# Designing a minibinder for a Streptomyces LuxR family transcriptional regulator

Target sequence: MKQVVLNCPYRDPGRDPIAKTVRLDRLTGRERQVLLLLGSGMNNTELSGELQIAERTVKAHTARVLEKLELPSRLEAAVVSVLLHEALCEDPGCVRGGGEAEDSPASAA

Starting binder, 91 residues: GKKRLMRLYEESEAALEKNAGSPEALLRYFRSPEIWRRIYDAVTDEESKREVSFLFRVFDILGKQRPLPSARKVRRLVRLLLRILKRAARQ

Predicted complex (target, then binder):
């Protein structure tokens, strides 16, 4: 029946993959940090060092993120993180540090 | 093998840098069936093959959308691919 939505942010077989059905408000602050960093492609060791927590705690947070967002895999969460970056990074962290690239592509060239 | 993967990693990194400001150019490169086949064939472990397949489906879907996602978002997705390739090449 339907398109298999292995596409980025939405894993609902009967749903538009671009629609905003991912409930970021279900995540704790720590879970949002984990999701945000998954978008950069960090592995558990890198996440552990970045967040100053044990790797097993990273694994637990990741599992909770997947469960709460109903995503089937860590990579799919990383893609969601990238595509919904603005919603995750409520401060202009990427903007403060260098979020300017979203305007004109020529400014980066 | 490993040499082929590392070469593909370097080619992909160069494409990212060359096209960094254009989501259209980035998606054109990473939606190429030739690029997909070369990367998929060079990756040998099953988990990495699955991850690569998923990302290329994402690139394909995004390339059909209008408006295109920002160049920054596409670059971040390419960076996820690059990390997979680098990890697989170091195996």
């Amino acid at each position: 029946m339907k398109q298999v939505v292995l596409n980025c942010p939405y894993r609902d077989p009967g749903r538009d993959p671009i629609a905003k059905t991912v409930r970021l408000d279900r995540l704790t602050g720590r879970e949002r940090q984990v999701l945000l960093l998954l978008g950069s492609g960090m592995n558990n060791t890198e996440l552990s060092g970045e967040l100053q927590i044990a790797e097993r705690t990273v694994k637990a947070h990741t599992a909770r993120v997947l469960e709460k967002l109903e995503l089937p895999s860590r990579l799919e969460a990383a893609v969601v993180s990238v595509l919904l970056h603005e919603a995750l990074c409520e401060d202009p962290g990427c903007v403060r540090g260098g979020g300017e690239a979203e305007d004109s592509p020529a400014s980066a060239a | 093998g490993k040499k082929r993967l590392m070469r593909l990693y370097e080619e992909s990194e160069a494409a990212l840098e060359k096209n960094a400001g254009s989501p259209e150019a980035l998606l054109r490169y990473f939606r190429s069936p030739e690029i997909w086949r070369r990367i998929y064939d060079a990756v040998t472990d099953e988990e990495s093959k699955r991850e690569v397949s998923f990302l290329f489906r994402v690139f394909d879907i995004l390339g059909k959308q209008r408006p295109l996602p920002s160049a920054r978002k596409v670059r971040r997705l390419v960076r996820l691919l690059l990390r997979i390739l680098k990890r697989a090449a170091r195996q």

All structures and binding outcomes here are computed predictions, not measurements.

## Variant 1

Q: Is R75E+R76Y predicted to hold onto the target as well as its parent, the best design so far?

A: No, far less well, and the starting binder stays the parent. In the parent's helix 5, Arg75 has no steady target contact, while Arg76 packs against target Val82 and His85 and hydrogen-bonds to the latter. The variant has no reliable pose; either the charge reversal or the rigid ring could be responsible.

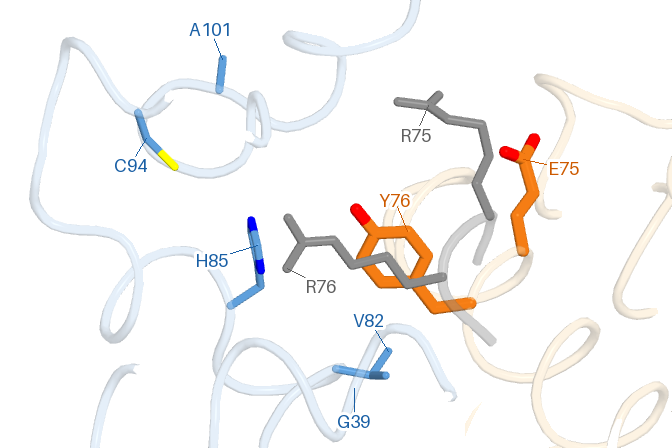
R76Y and R75E with target Gly39, Val82 and His85, showing old side chains in gray, new ones in orange and target residues in blue. Only one of the repeated predictions is pictured each time, with dashes for its possible hydrogen bonds; some don't hold up in repeat predictions, and the text doesn't count them.

## Variant 2

Q: Does E51D+R76S outperform the parent in predicted binding?

A: It does, and becomes the parent. Binder Asp51, in helix 4, keeps its contact with target Leu75. Ser76 still meets target Val82 but gives up His85, so that hydrogen bond appears dispensable. The binder shifts, bringing its Leu80 against target Leu75. Shorter side chains may ease the fit, but neither mutation is tested alone.

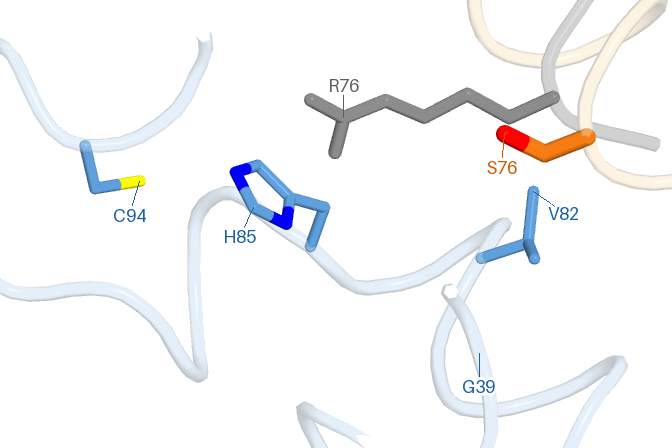
R76S with target Val82 and His85.

## Variant 3

Q: Is predicted binding preserved, improved or reduced following K73M?

A: Greatly reduced. Binder Lys73, in helix 5, touches target Val82, hydrogen-bonds to the backbone of target Leu83 and forms a salt bridge with target Glu86. Methionine only packs against Leu83. In the shifted pose, binder Arg72 and Ser76 reach target Arg96, which apparently cannot make up for losing lysine's charged amine.

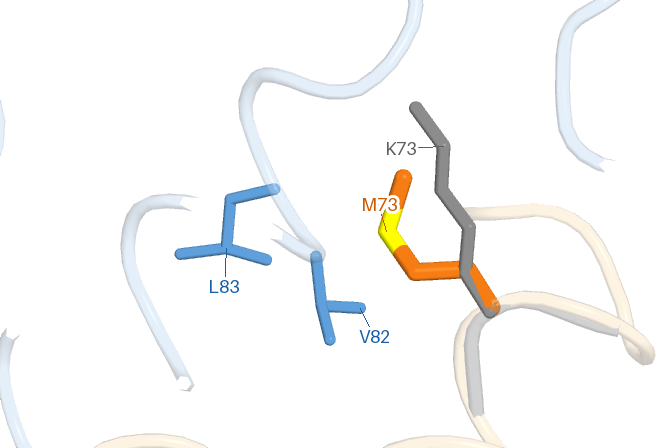
K73M with target Val82 and Leu83, the old binder laid onto the new pose.

## Variant 4

Q: Is modelled binding impaired by F54K+R57Y+V58W+I61D?

A: Yes, severely, with no dependable pose. In the parent's helix 4, Phe54 lies against target Leu75, Glu76 and Val79, and Val58 also meets Val79; Arg57 and Ile61 have no steady partners. A charge at 54 or a bulky tryptophan at 58 could disrupt this largely hydrophobic patch, though the four effects cannot be separated.

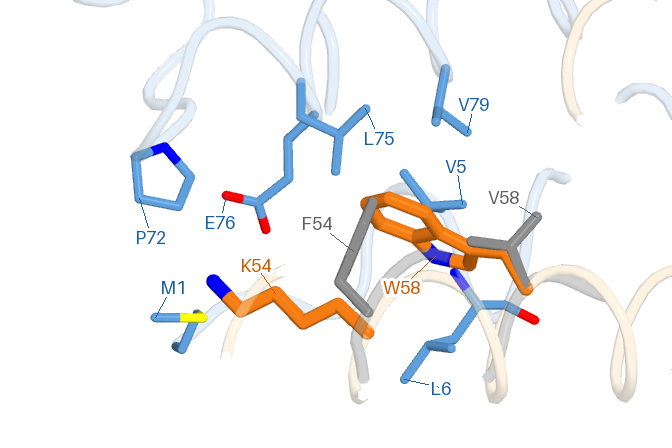
V58W and F54K laid onto the parent's pose, with target Leu75, Glu76 and Val79.

## Variant 5

Q: Is the L55I variant expected to grip the target as well as the parent?

A: No, less well. Binder Leu55, in helix 4, only grazes target Val79, and isoleucine has no steady contact. The pose moves, and binder Arg72 reaches target Val95 and Arg96. These contacts hardly explain the decline; isoleucine's branching near the backbone may suit the helix less.

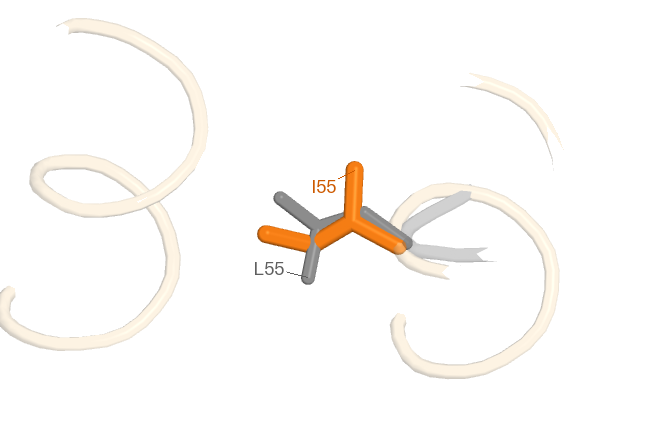
L55I with the old binder laid onto the new pose and no target residue close enough to draw.

## Variant 6

Q: Does K73E+R83A beat the parent in predicted binding?

A: No, it falls far short and has no reliable pose. Glutamate replaces the binder lysine that pairs with target Glu86, probably turning attraction into repulsion. Alanine removes binder Arg83's helix 5 side chain, which touches target Gly41 and hydrogen-bonds to its backbone. Both may matter, but variant 3 already shows position 73 to be sensitive.

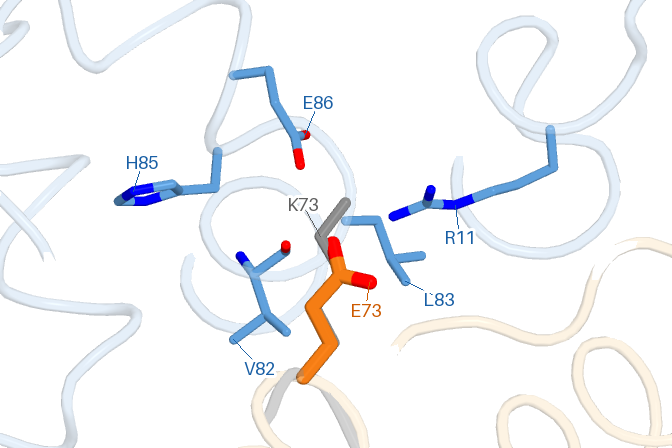
K73E laid onto the parent's pose, with target Val82, Leu83 and Glu86.

## Variant 7

Q: Is predicted binding preserved, improved or reduced following F54Y+I61F+R72N+R83L?

A: Improved, making this the new parent. In a shifted pose, binder Tyr54 keeps phenylalanine's contacts and adds target Pro17. Phe61 reaches the target loop of Asp16, Pro17 and Ile18, whereas isoleucine had no steady partner. In helix 5, Asn72 trades faint contacts with target His85 and Glu86 for a hydrogen bond to the target Arg96 backbone. Binder Leu83 still touches target Gly41 but cannot hydrogen-bond to it. Aromatic packing on the loop plausibly drives the gain, though no mutation is isolated.

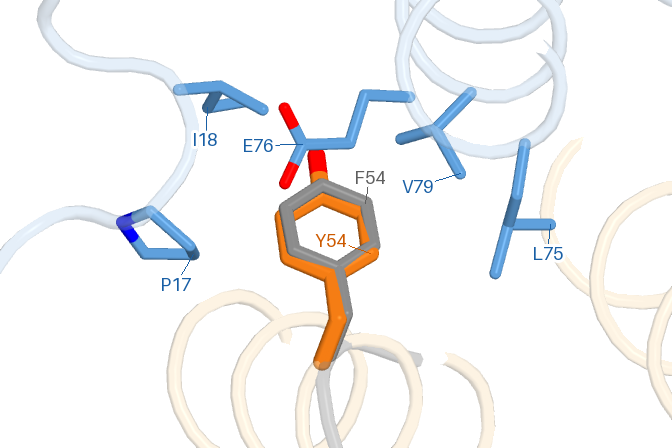
F54Y with target Pro17, Ile18, Leu75, Glu76 and Val79, the old binder laid onto the new pose.

## Variant 8

Q: Is modelled binding impaired by F61Y?

A: No, it is about the same, and the parent stays. Either ring packs against target Asp16, Pro17 and Ile18, suggesting that the hydroxyl adds little. Elsewhere, binder Asn72 gains a hydrogen bond to the target Val95 backbone, and binder Leu80 loses target Leu75.

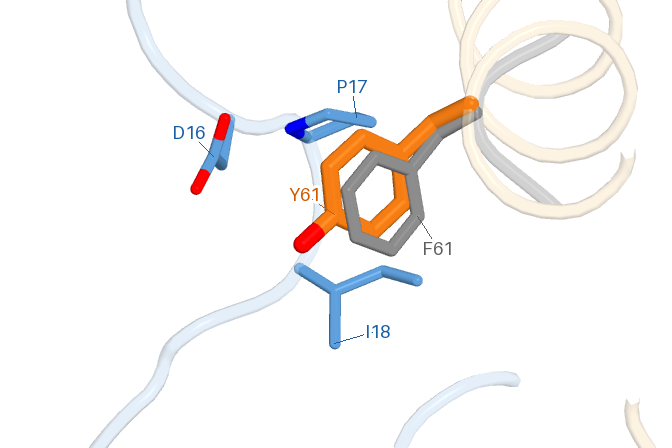
F61Y with target Asp16, Pro17 and Ile18.

## Variant 9

Q: Is F56E+L62M+S70T+K73E predicted to hold on as well as the parent?

A: No, far less well, and no convincing pose emerges. The parent's Phe56 (helix 4) and Ser70 (a loop) have no steady target contacts, while its Leu62 packs against target Leu83. Losing binder Lys73 and its salt bridge to target Glu86 is again the likeliest cause, although the other mutations may contribute.

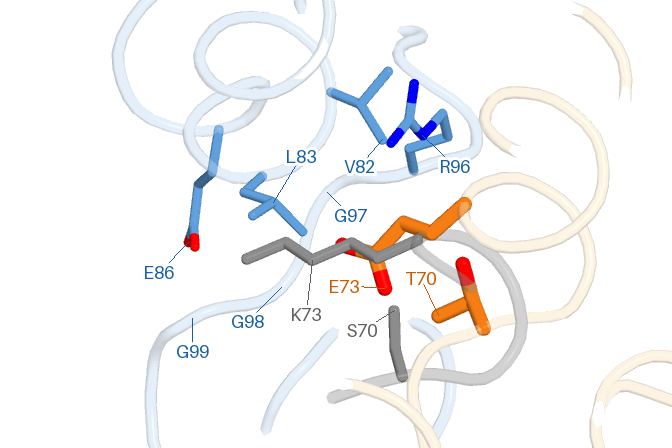
K73E and S70T with target Val82, Leu83, Glu86 and Arg96.

## Variant 10

Q: Does R37K+Y54R+F61L+L80M outperform the parent in the model?

A: No, it does much worse, without a trustworthy pose. The parent's Arg37, in helix 3, hydrogen-bonds through its backbone to target Tyr10, which lysine could also do. The larger changes remove both binder rings from target Pro17 and replace binder Leu80, which packs against target Leu75, Ala78 and Val79. Disrupted hydrophobic packing is plausible, but no single cause is established.

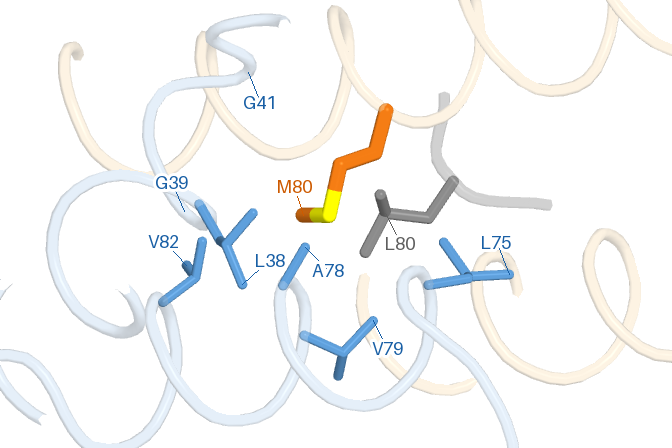
L80M with target Leu75, Ala78 and Val79.

## Variant 11

Q: Is predicted binding preserved, improved or reduced following R37V+S70Q+N72A+L83Y?

A: Reduced. The pose shifts, and binder Val37 loses the hydrogen bond to target Tyr10. Gln70 merely brushes target Gly98 and Gly99, Ala72 touches target Arg96 without asparagine's hydrogen bond, and Tyr83 meets target Asn43 instead of Gly41. The lost hydrogen bonds or the displaced contact at 83 may account for the decline.

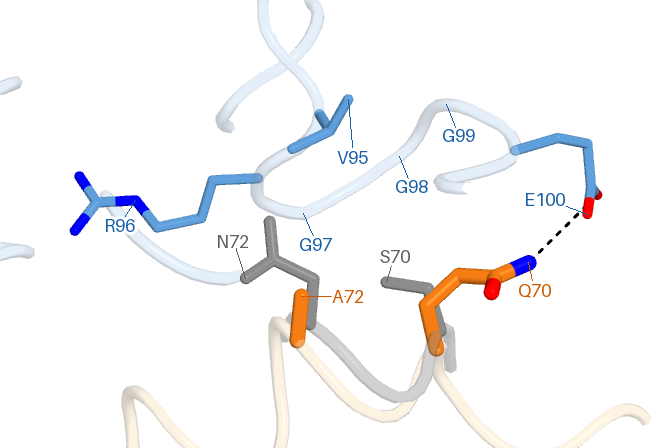
N72A and S70Q with target Arg96, Gly98 and Gly99.

## Variant 12

Q: Is modelled binding impaired by L83R?

A: Not at all; it is enhanced, and this variant becomes the parent. Binder Arg83, the starting residue, touches target Gly41 as leucine does, but also hydrogen-bonds to its backbone and forms a salt bridge with target Glu46. The pose shifts and binder Leu80 loses target Leu75. Since this mutation stands alone, the gain suggests that a long, positive side chain suits this polar site.

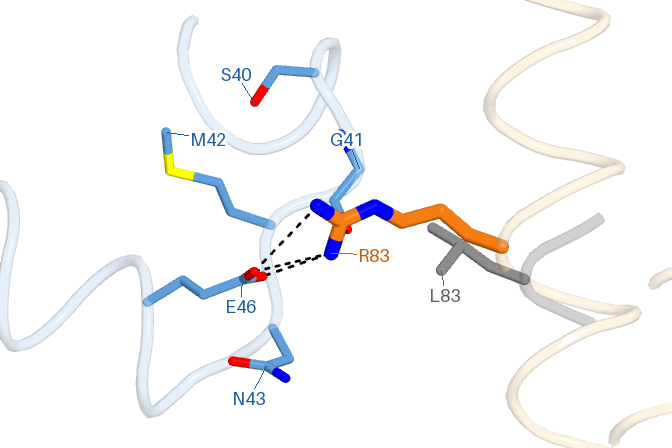
L83R with target Gly41 and Glu46.

## Variant 13

Q: Is Y54F+R57K+L80R+R83T expected to hold the target as well as the parent?

A: No, far less well, with no reliable pose. In the parent, Tyr54 now hydrogen-bonds to the target Pro17 backbone, and Arg57 packs against that proline. Phenylalanine lacks the hydroxyl but serves in earlier parents. Likelier causes are the charge replacing binder Leu80 beside target Ala78, and threonine's inability to form a salt bridge with target Glu46.

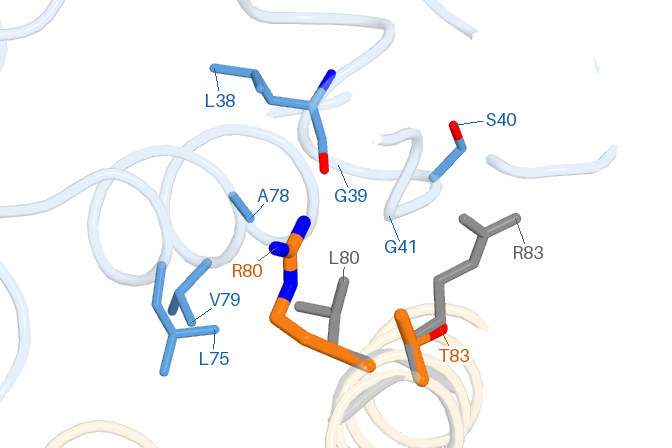
L80R and R83T laid onto the parent's pose, with target Gly41, Leu75, Ala78 and Val79.

## Variant 14

Q: Does I84V surpass the parent in predicted binding?

A: No, it is on par, and the parent stays. Binder Ile84, in helix 5, touches target Leu75, while the shorter valine has no steady contact. As the pose shifts, binder Leu55 meets target Leu75 and binder Leu80 meets target Val79, perhaps compensating.

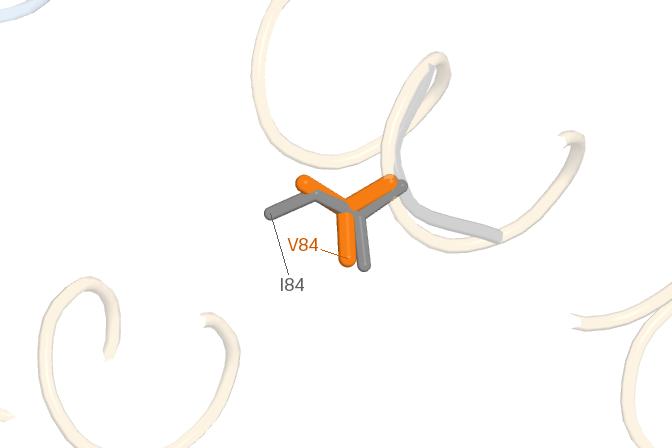
I84V with the old binder laid onto the new pose and no target residue near enough to draw.

## Variant 15

Q: Is predicted binding preserved, improved or reduced following D60W?

A: Roughly preserved, so the parent is kept. Neither residue at this helix 4 position steadily touches the target. The pose shifts: binder Leu55, Phe61 and Leu62 gain target Leu75, Arg15 and Leu83, respectively, while Tyr54 loses its hydrogen bond and Phe61 leaves target Ile18. These changes seem to cancel.

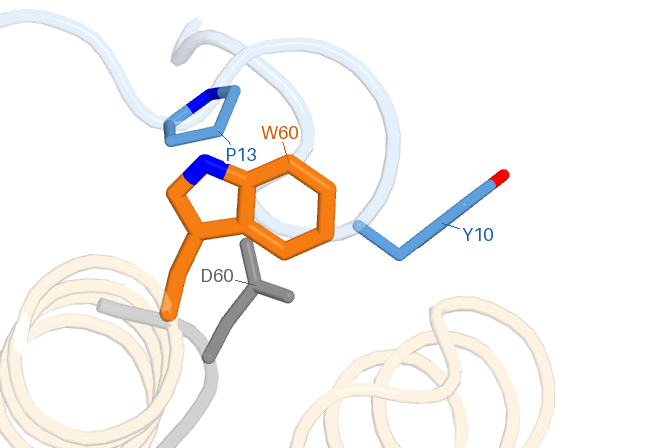
D60W with target Tyr10 and Pro13.

## Variant 16

Q: Is modelled binding impaired by P33W+S53E+R57F+N72D?

A: Yes, it is weakened. None of the new residues holds a target contact. The parent's Pro33, in helix 3, grazes target Val4 and its Arg57 packs against target Pro17, while Ser53 and Asn72 have no steady partners. The pose moves, and binder Leu80 regains target Leu75. Losing the Pro17 contact may matter, but the contacts explain little.

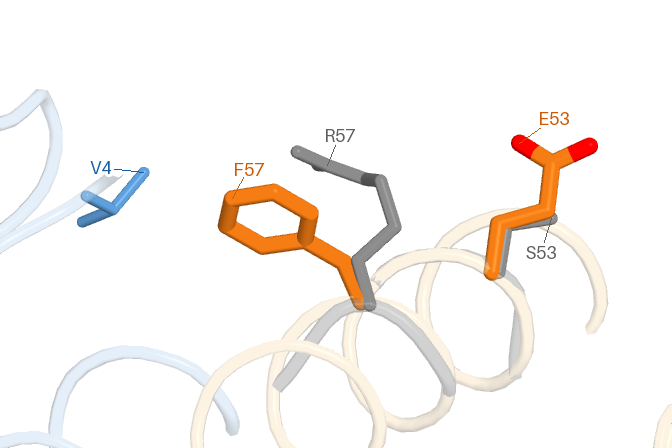
R57F and S53E with target Val4, the old binder laid onto the new pose.

## Variant 17

Q: Is V58L+L77Q predicted to hold on as well as the parent?

A: No, far less well, and the pose is uncertain. Binder Val58 sits against target Pro17 and Val79, and binder Leu77, in helix 5, against target Val79 and Val82. Leucine may crowd the first site, and polar glutamine may suit the second poorly; neither is tested alone.

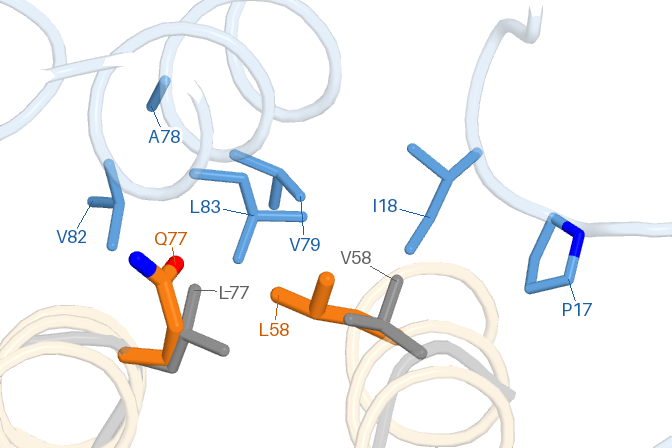
V58L and L77Q laid onto the parent's pose, with target Pro17, Val79 and Val82.

## What the predictions favor

Variant 12 is the best overall, carrying E51D+F54Y+I61F+R72N+R76S relative to the start. It is predicted to bind far better than the starting design, with a confidently modelled interface.

Final sequence: GKKRLMRLYEESEAALEKNAGSPEALLRYFRSPEIWRRIYDAVTDEESKRDVSYLFRVFDFLGKQRPLPSANKVRSLVRLLLRILKRAARQ

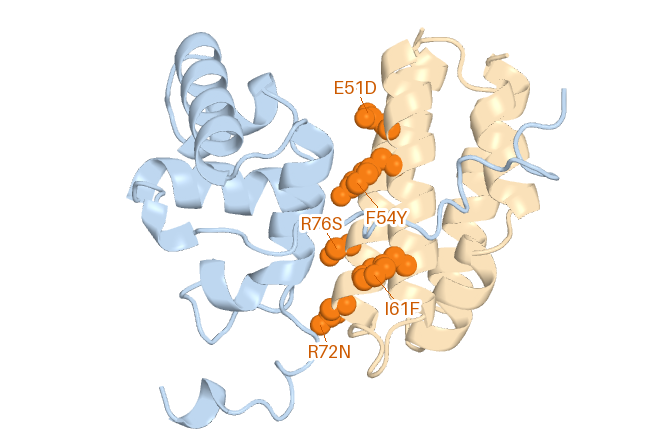
The final complex, with the target pale blue, the binder pale orange and side chains that differ from the start as orange spheres.

The predictions favor a hydrophobic center on binder helices 4 and 5. Tyr54, Val58, Leu77, Leu80 and Ile84 cover target Leu75, Ala78, Val79 and Val82, with valine tolerated at 84. Tyr54 and an aromatic residue at 61, phenylalanine or tyrosine, extend the interface onto the target's Pro17 loop, alongside binder Arg57 and Leu62. Short side chains at 51 and 76 fit, and leucine is preferred over isoleucine at 55.

Two positive binder residues flank this center, each supported by a single mutation. Lys73 pairs with target Glu86 and the target Leu83 backbone, and Arg83 with target Glu46 and the Gly41 backbone.

The predictions argue against removing either charge. Less firmly, because those mutations come in groups, they also argue against charges at 54 or 80, extra bulk at 58 and a polar residue at 77.